Student: What is the target, and how does the starting design sit on it?

The target, photosystem II assembly factor Psb28: MGAMAEIQFIRGINEEVVPDVRLTRARDGSSGQAMFYFDNPKIVQEGNLEVTGMYMVDEEGEIVTRDVNAKFINGQPVAIEATYTMRSPQEWDRFIRFMDRYAASHGLGFQKSENS

The starting antibody Fv: VH: DVQLQESGPSLVKPSQTLSLTCSVTGDSSTSGYWSWIRKFPGNRLEYMGFVYNNGITNYNPSLKSRISITRDTSKNQYYLDLNSVTTEDTATYYCANQYFDYWGQGTLVTVSA VL: DIVLTQSPATLSVTPGNSVSLSCRASQSVYSSLHWYQQKSHESPRLLIKYASQSVSGIPSRFSGSGSGTDFTLSINSVETEDFGMYFCQQRNFLSATFGGGTKLEIK

A model of the two together, with the target as the first chain:
């Protein structure tokens, strides 16, 4: 059985580069964010600049964020940053289940802050 | 189904390194990472850390300076090293899969001079 | 870090009666809270996942409720085989933490 959780910038095309992921939360618990950093992702290497979203796909379906931005050096795209904002407990729980599956299949380059 | 078995010495001297092996048999494809947990004599459980199948680790901050978890994918084995042990490290050590629905039987390690 | 506080530390019950065990988190863990049973000389056994989801092979008398910071494990009509330690656990791809446990014993 192959990987069951994938991240895509174009529906149906898996991004092979594993991102660094950082989670933050508002102090009152009203919202939280996951910030993804893809260093030189496949879609950038292949010259595809039309990125309108990031799709987190697993057995439960799809989570979408449109907060996706390319990063440029000397006019050349070198990275993609994406932000997924969670505004309910249900969104947090769904996202955590996705990340558990994704991390299990791909591993993560996440570095835990000592004061997190 | 998957089966986990802890092995290693039952007695370790203070200041030495405690080294344990988790051997995994059966369908290990159900887990993307493997965890080490210990139970102290007072029945308190402490999560120690885990290793992803690709070798990336995550450690309990309280153990970060002393712990190393590694793996050998060809043997389907996962290793715990805990440095500079003291008598306070006496515990039963367990390994478990990602979802903690499969645990090893546990192995008691006593740290004593 | 997240601290899980379980209460009571010890609960004495006559078989046939129902009980509730409490787990409180120092900050919201949403529904990422799991319950385990550990009997003497055995490894822990997963009872309830994600606060309230059933686990295959676990008797239906075990149920879980709560979200956020306050969670309850309920045992309806306790049987003699249910005596032992009960632990709550918060976990995700970043970390895991266990509560201090509740000992369930015969009254």
């Amino acid at each position: 059985m192959g990987a069951m959780a994938e991240i895509q910038f174009i529906r149906g095309i898996n991004e092979e580069v594993v991102p660094d992921v950082r989670l933050t939360r508002a102090r009152d618990g009203s919202s939280g964010q996951a910030m993804f950093y893809f260093d030189n992702p496949k879609i950038v290497q292949e010259g595809n600049l039309e990125v309108t979203g990031m799709y987190m796909v697993d057995e439960e379906g799809e989570i979408v964020t449109r907060d996706v931005n390319a990063k440029f050096i000397n006019g050349q795209p070198v990275a993609i940053e994406a932000t997924y904002t969670m505004r309910s407990p249900q969104e947090w729980d769904r996202f955590i289940r996705f990340m558990d599956r994704y991390a299990a299949s791909h591993g993560l380059g996440f570095q835990k802050s000592e004061n997190s | 189904d998957v089966q986990l078995q802890e092995s290693g010495p039952s007695l370790v001297k203070p200041s030495q390194t405690l080294s344990l092996t988790c051997s995994v048999t059966g369908d290990s494809s159900t887990s993307g990472y493997w965890s080490w947990i210990r139970k102290f004599p007072g029945n308190r459980l402490e999560y120690m850390g885990f290793v992803y199948n690709n070798g990336i680790t995550n450690y309990n901050p309280s153990l970060k300076s002393r712990i190393s978890i590694t793996r050998d994918t060809s043997k389907n084995q996962y290793y715990l090293d805990l440095n500079s042990v003291t008598t306070e490290d006496t515990a039963t050590y367990y390994c478990a899969n990602q979802y903690f629905d499969y645990w090893g039987q546990g192995t008691l390690v006593t740290v004593s001079a | 870090d997240i601290v899980l506080t379980q209460s009571p530390a010890t609960l004495s019950v006559t078989p046939g009666n129902s009980v509730s065990l409490s787990c409180r988190a120092s900050q919201s863990v949403y529904s990422s809270l799991h319950w385990y049973q550990q009997k003497s000389h055995e490894s822990p056994r997963l009872l309830i996942k994600y606060a309230s989801q059933s686990v295959s092979g676990i008797p239906s008398r075990f149920s879980g409720s709560g979200s956020g910071t306050d969670f309850t494990l309920s045992i309806n009509s306790v049987e003699t085989e249910d005596f032992g330690m009960y632990f709550c656990q918060q976990r995700n791809f970043l970390s895991a933490t266990f509560g201090g446990g509740t000992k369930l014993e015969i009254k």

Tutor: All structures and binding effects here are computed estimates that experiments would have to confirm. Numbering runs sequentially along each chain.

The light chain makes most of the contacts. Light Tyr30 lies against the target's helical Pro89 and Trp92, light Tyr50 against Arg97, and light Phe93 against Leu23, Met99 and Leu108. Light Ser28 and Ser31 hydrogen-bond to target Arg25 and Asp93. Heavy Tyr52 rests on target Ala103 and Gly107, and heavy Gln98 bonds to the backbone of Asp100. This design is our first template, the one a candidate must beat.

Student: Heavy Gly32, in CDR-H1, only grazes target Ala104. What does G32Y do?

Tutor: It is predicted to diminish binding, and the candidate has no reliable pose. A large ring may not fit so close to the target helix.

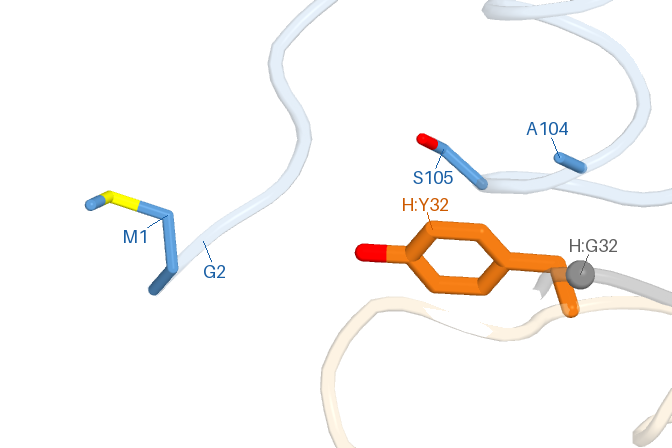
Heavy G32Y overlaid on the template's pose near target Ala104 and Ser105, with the old side chain gray, the new one orange and the target blue. In every panel, a dashed line is a polar contact in that particular model; the text goes by what most predictions agree on, which may be fewer bonds.

Student: What about light S28Q/S31G? In CDR-L1, Ser28 bonds to target Arg25 through its backbone, and Ser31 to Asp93 through backbone and side chain.

Tutor: Predicted affinity falls, and the docking becomes uncertain. Glycine removes a hydroxyl suited to a carboxylate and may loosen the loop, but either mutation could be responsible.

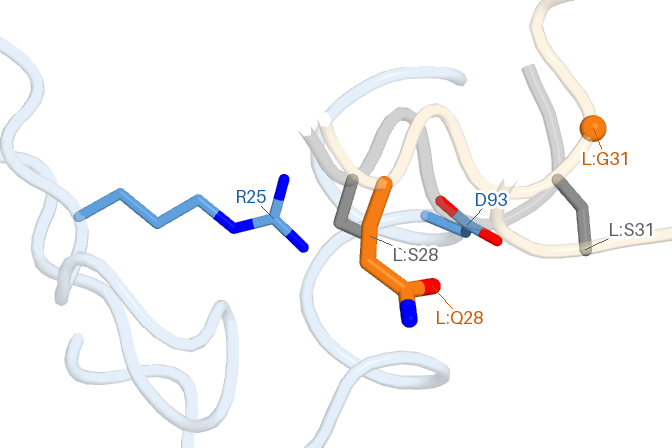
Light S28Q/S31G with target Arg25 and Asp93.

Student: Take light S28M/F93Y. Besides Ser28's bond to target Arg25, that involves Phe93 of CDR-L3, which touches Leu23, Met99 and Leu108 and bonds to Asp100 through its backbone.

Tutor: The modelled interface deteriorates, leaving no trustworthy placement. A hydroxyl could be costly among those nonpolar side chains, though the methionine may also be at fault.

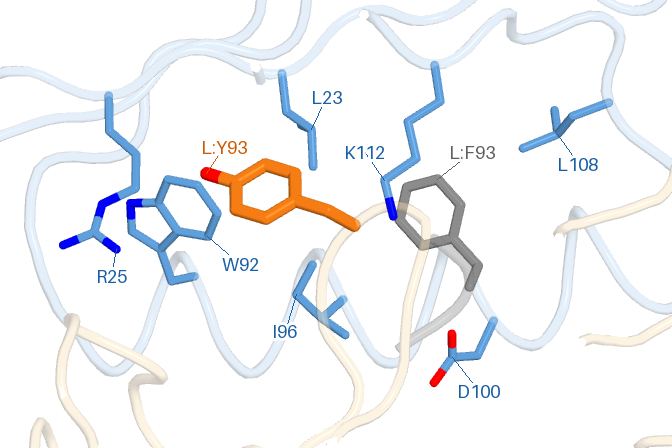
Light F93Y overlaid on the template's pose, with target residues including Leu23, Asp100 and Leu108.

Student: And heavy I56G with light Y30F? Ile56, in CDR-H2, brushes target Leu108 and Gly109, while Tyr30 lies on Pro89 and Trp92.

Tutor: Predicted affinity rises sharply, and both mutations enter the template. Light Phe30 keeps those partners and adds target Gly29, while heavy Gly56 just skims Phe110. Heavy Tyr33 gains target Ala103, heavy Asn54 gains Gly107 and light Phe93 gains Val21, though light Tyr50 loses Arg97. A plain ring may suit the proline and tryptophan better, but this pair alone cannot assign the credit.

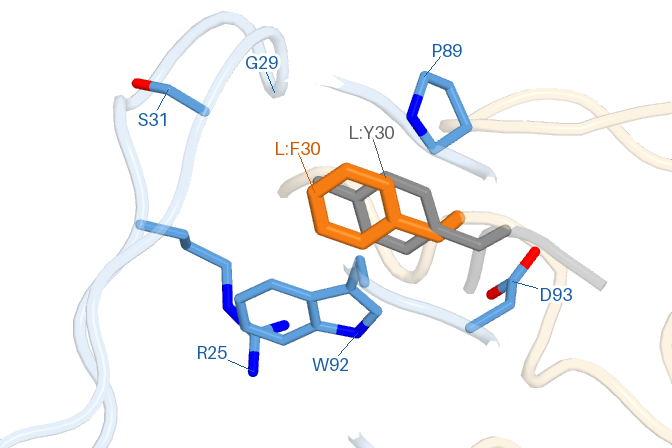
Light Y30F among target Arg25, Gly29, Pro89, Trp92 and Asp93.

Student: Heavy Gly32 now shares a backbone hydrogen bond with target Ala104. How does G32A fare?

Tutor: It is predicted to be strongly deleterious, and no convincing pose emerges. In this arrangement the backbones may lie too close to admit even a methyl group.

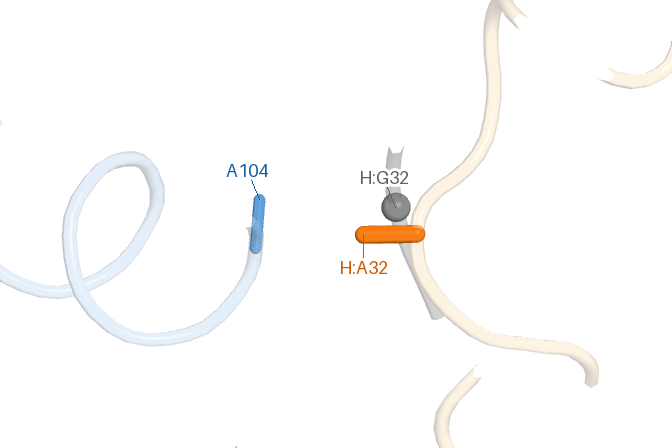
Heavy G32A beside target Ala104.

Student: In this template heavy Gln98, in CDR-H3, makes only glancing contact with target Asp100 and Ala104. What happens with Q98A?

Tutor: The modelled interface improves, so the template takes the mutation. Ala98 settles against target Ala104 and the pose shifts. Heavy Tyr99 also reaches Ala104, and heavy Tyr52 trades Ala103 for packing and a hydrogen bond with target Gln111. Heavy Asn54 and light Phe93 give up their recent gains. Removing a long, poorly engaged polar side chain probably lets the helix sit more snugly.

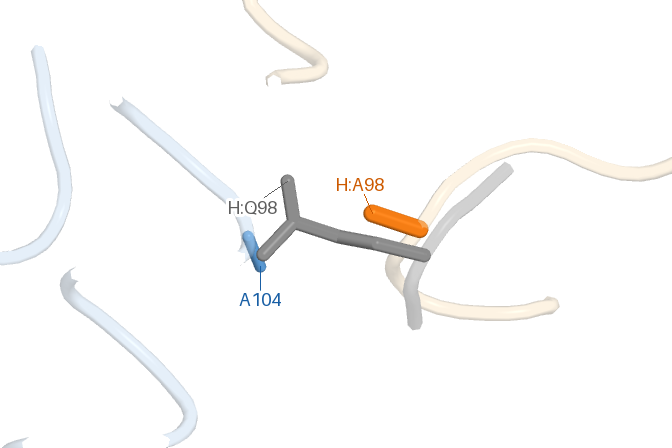
Heavy Q98A at target Ala104, with the previous binder overlaid on the new pose.

Student: Suppose we combine heavy A98Q with light F30Y. Ala98 touches target Ala104, and Phe30 covers Pro89, Trp92 and Asp93.

Tutor: Predicted affinity decreases steeply, with no dependable pose. These reversions leave only heavy I56G from the earlier changes, so that mutation seems insufficient alone. The same sequence with light Phe30 did dock, which argues for phenylalanine there.

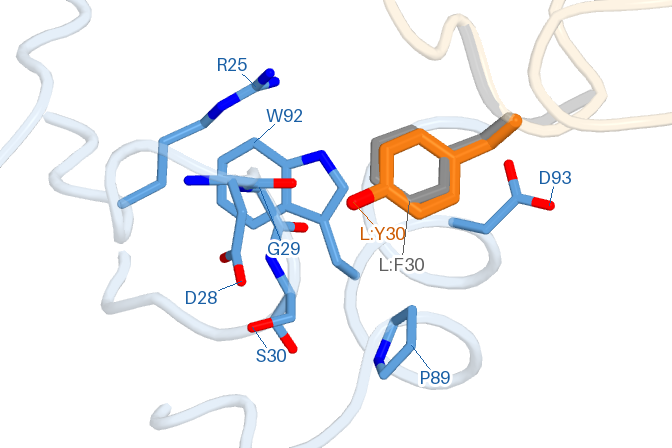
Light F30Y overlaid on the template's pose near target Arg25, Pro89, Trp92 and Asp93.

Student: What of heavy G32A on the present template, where Gly32 still bonds to the backbone of target Ala104?

Tutor: This time it is predicted to boost binding, and it joins the template. Ala32 keeps the bond and adds contact with target Ser105 and His106. Heavy Tyr52 regains Ala103, although light Arg91 loses a salt bridge to Asp100. The shift that came with Q98A plausibly made room for the methyl, so a mutation's value can depend on its background.

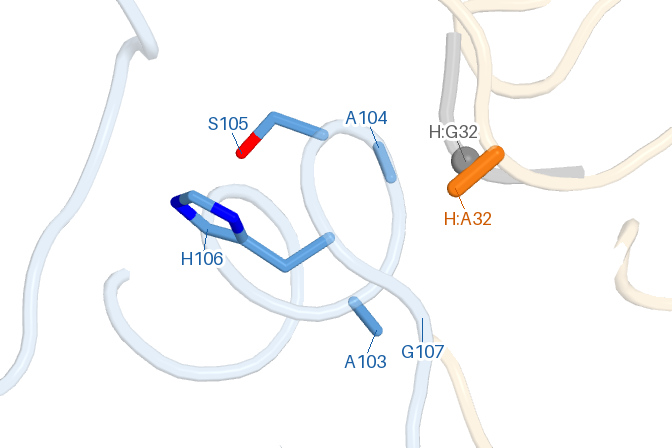
Heavy G32A beside the target stretch from Ala103 to Gly107.

Student: Consider heavy Y33F with light N92R. Tyr33 rests on target Ala103 and Ala104, and Asn92 on Ile96.

Tutor: The modelled interface deteriorates badly, and the antibody cannot be placed with confidence. A long, charged arginine may crowd the isoleucine, or the tyrosine's hydroxyl may matter. The pair doesn't tell us which.

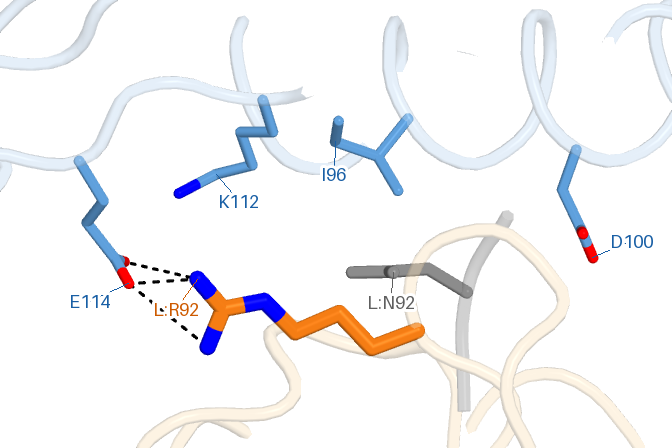
Light N92R near target Ile96, Asp100, Lys112 and Glu114.

Student: How about heavy Y99F with light Y50I? Tyr99 touches target Met4 and Ala104. Tyr50, in CDR-L2, now lies along Arg97 and Asp100 and hydrogen-bonds to the aspartate.

Tutor: Predicted affinity decreases. Heavy Phe99 keeps both contacts, whereas light Ile50 retains only Arg97. Losing the hold on Asp100 is the likelier cause, since isoleucine has no hydroxyl to offer, but neither mutation is tested alone.

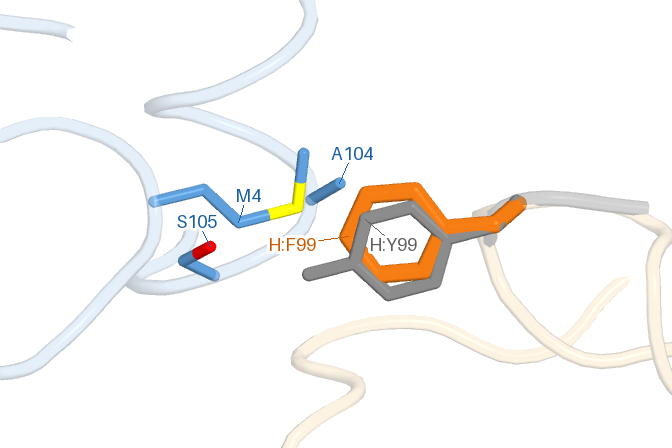
Heavy Y99F with target Met4, Ala104 and Ser105.

Student: Heavy Ala98 sits against target Ala104, and light Leu94 against the strand residue Ser113. What if both shrink, as heavy A98G with light L94V?

Tutor: That is predicted to diminish binding greatly. Gly98 hardly reaches Ala104, and Val94 has no consistent partner. Each probably leaves a gap, and their shares of the loss are unknown.

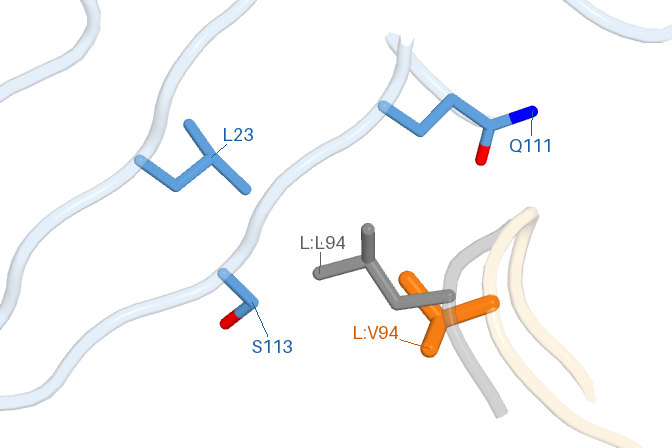
Light L94V near target Leu23, Gln111 and Ser113.

Student: And light N92S alone, where the asparagine leans on target Ile96?

Tutor: Predicted affinity falls. Serine makes only faint contact with target Ile96 and Asp100, and heavy Tyr52 loses Ala103. Serine seems too short here, and since the arginine candidate also did poorly, a medium size may fit best.

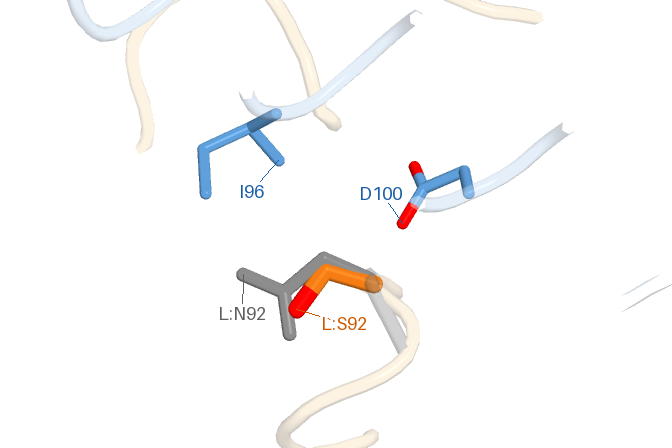
Light N92S with target Ile96 and Asp100.

Student: Heavy Phe50, in CDR-H2, is only just in touch with target Gln111. What does F50K change?

Tutor: It is predicted to be neutral, so the template stays. Lysine is just as loosely engaged. Light Arg91 recovers its salt bridge to target Asp100, and light Phe93 adds Val21 and Ile96. Meanwhile heavy Ala32, Tyr52 and Tyr99 lose Ser105, Ala103 and Met4, respectively. The gains and losses may simply cancel.

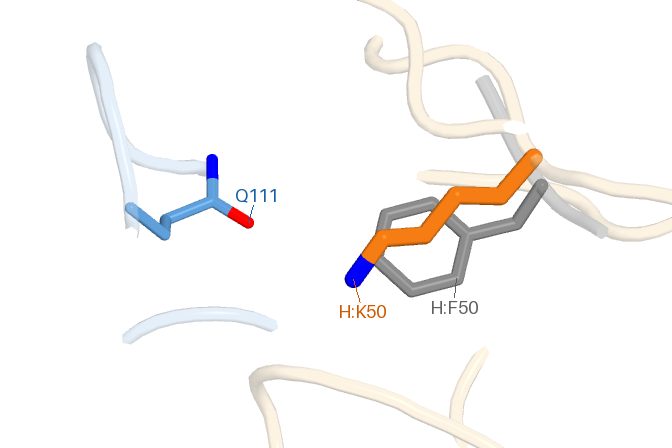
Heavy F50K beside target Gln111.

Student: What comes of heavy Y33W with light L94F? Tyr33 covers target Ala103 and Ala104, and Leu94 meets Ser113.

Tutor: The pair is predicted to be highly deleterious. Trp33 keeps both alanines, but Phe94 finds no lasting contact, and heavy Tyr52 loses target Ala103 and Gln111, hydrogen bond included. Heavy Tyr99 and light Tyr50 pick up target Arg101, and light Lys49 forms a salt bridge with Glu59, evidently without compensating. Either larger ring could be disturbing the fit near the target strand.

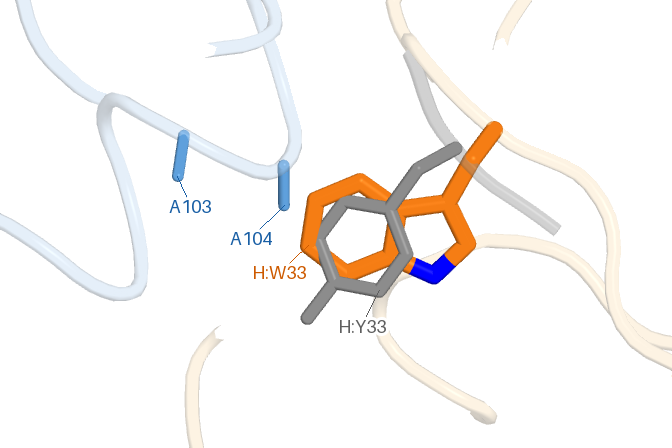
Heavy Y33W over target Ala103 and Ala104.

Student: Heavy Ser29, in CDR-H1, has no regular contact with the target. How does S29N do?

Tutor: Predicted affinity is essentially unchanged, and the mutation isn't kept. Asparagine makes no stable contact either, as one might expect of a small polar swap away from the interface.

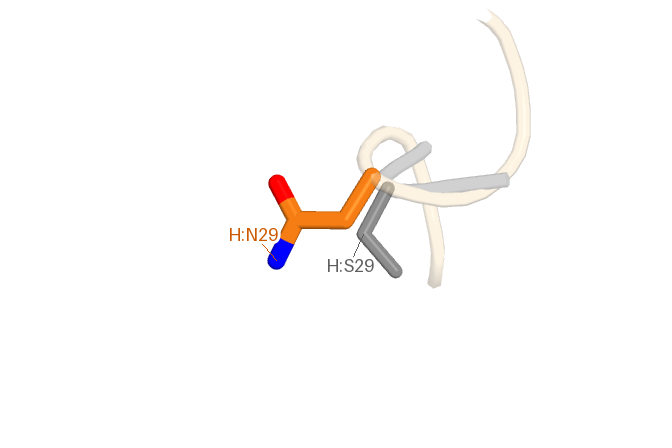
Heavy S29N, with no target residue near enough to draw.

Student: Heavy Tyr52 spans target Ala103, Gly107, Leu108 and Gln111, and hydrogen-bonds to that glutamine. What about Y52A?

Tutor: The modelled interface deteriorates. Alanine keeps only Gly107, and the pose moves. Heavy Asn54 loses its bond to the backbone of target Leu108, heavy Tyr99 loses Met4, and light Phe93 loses its backbone bond to Gln111 while gaining Ile96. The tyrosine appears to brace the antibody where the target helix runs into a loop and strand.

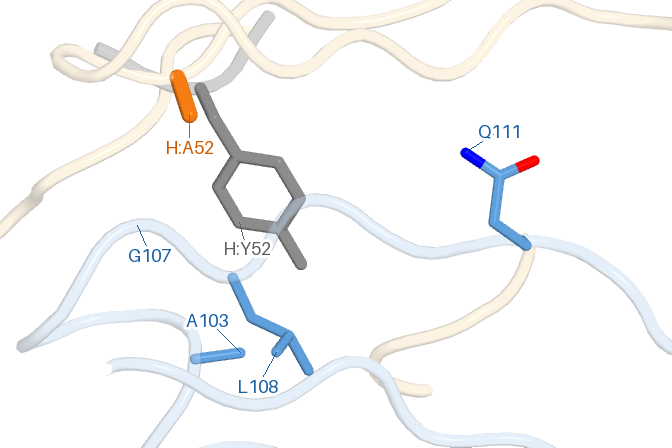
Heavy Y52A with target Ala103, Gly107, Leu108 and Gln111.

Student: And light F30I? The phenylalanine now touches target Arg25, Pro89, Trp92 and Asp93.

Tutor: Predicted affinity decreases, with isoleucine retaining only Asp93. Being nonpolar is apparently not enough: this patch seems to need the reach and flat face of a ring.

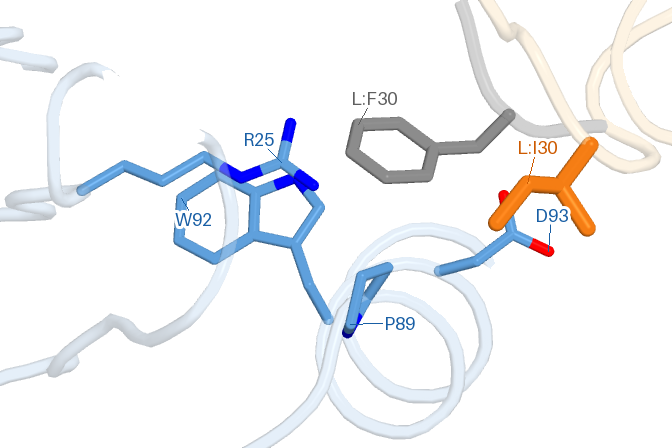
Light F30I with target Arg25, Pro89, Trp92 and Asp93.

Student: Which design comes out best overall?

Tutor: The template with heavy G32A/I56G/Q98A and light Y30F. Its modelled interface is confident, and its predicted binding is far better than the starting design's.

Its sequence is: VH: DVQLQESGPSLVKPSQTLSLTCSVTGDSSTSAYWSWIRKFPGNRLEYMGFVYNNGGTNYNPSLKSRISITRDTSKNQYYLDLNSVTTEDTATYYCANAYFDYWGQGTLVTVSA VL: DIVLTQSPATLSVTPGNSVSLSCRASQSVFSSLHWYQQKSHESPRLLIKYASQSVSGIPSRFSGSGSGTDFTLSINSVETEDFGMYFCQQRNFLSATFGGGTKLEIK

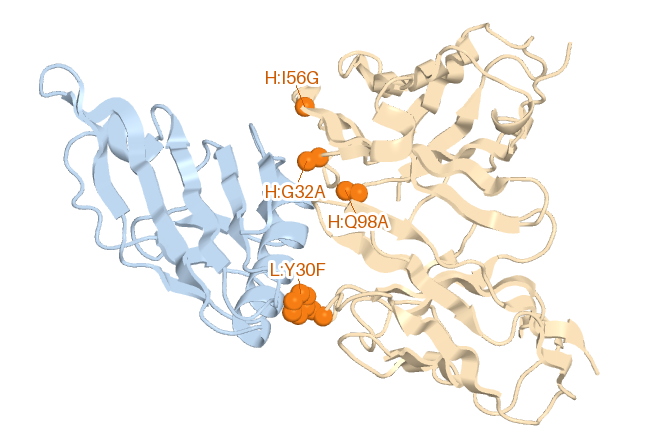
The whole final complex, with the target pale blue, the binder pale orange and side chains that differ from the start as orange spheres.

Student: So what does this target want from a binder?

Tutor: The predictions favor a close fit along the helical surface from target Pro89 to His106, with a ring toward each end. Light Phe30 covers Pro89 and Trp92, while heavy Tyr52 links Ala103 to Leu108 and Gln111. Around target Ala104 they favor alanine at heavy 98 and, once that is present, at heavy 32. Light 92 does best with asparagine against Ile96.

Other contacts look worth keeping, though their mutations came only in pairs. Light Phe93 fills the nonpolar patch of target Leu23, Met99 and Leu108, light Leu94 reaches Ser113, and heavy Tyr33 and Tyr99 flank Ala104. Light Ser31 and Tyr50 supply hydroxyls for target Asp93 and Asp100.

Heavy 29 and 50 tolerate the swaps tried. The predictions discourage bulk at heavy 32, glutamine at heavy 98, tyrosine or isoleucine at light 30, and trimming heavy Tyr52 or light Asn92.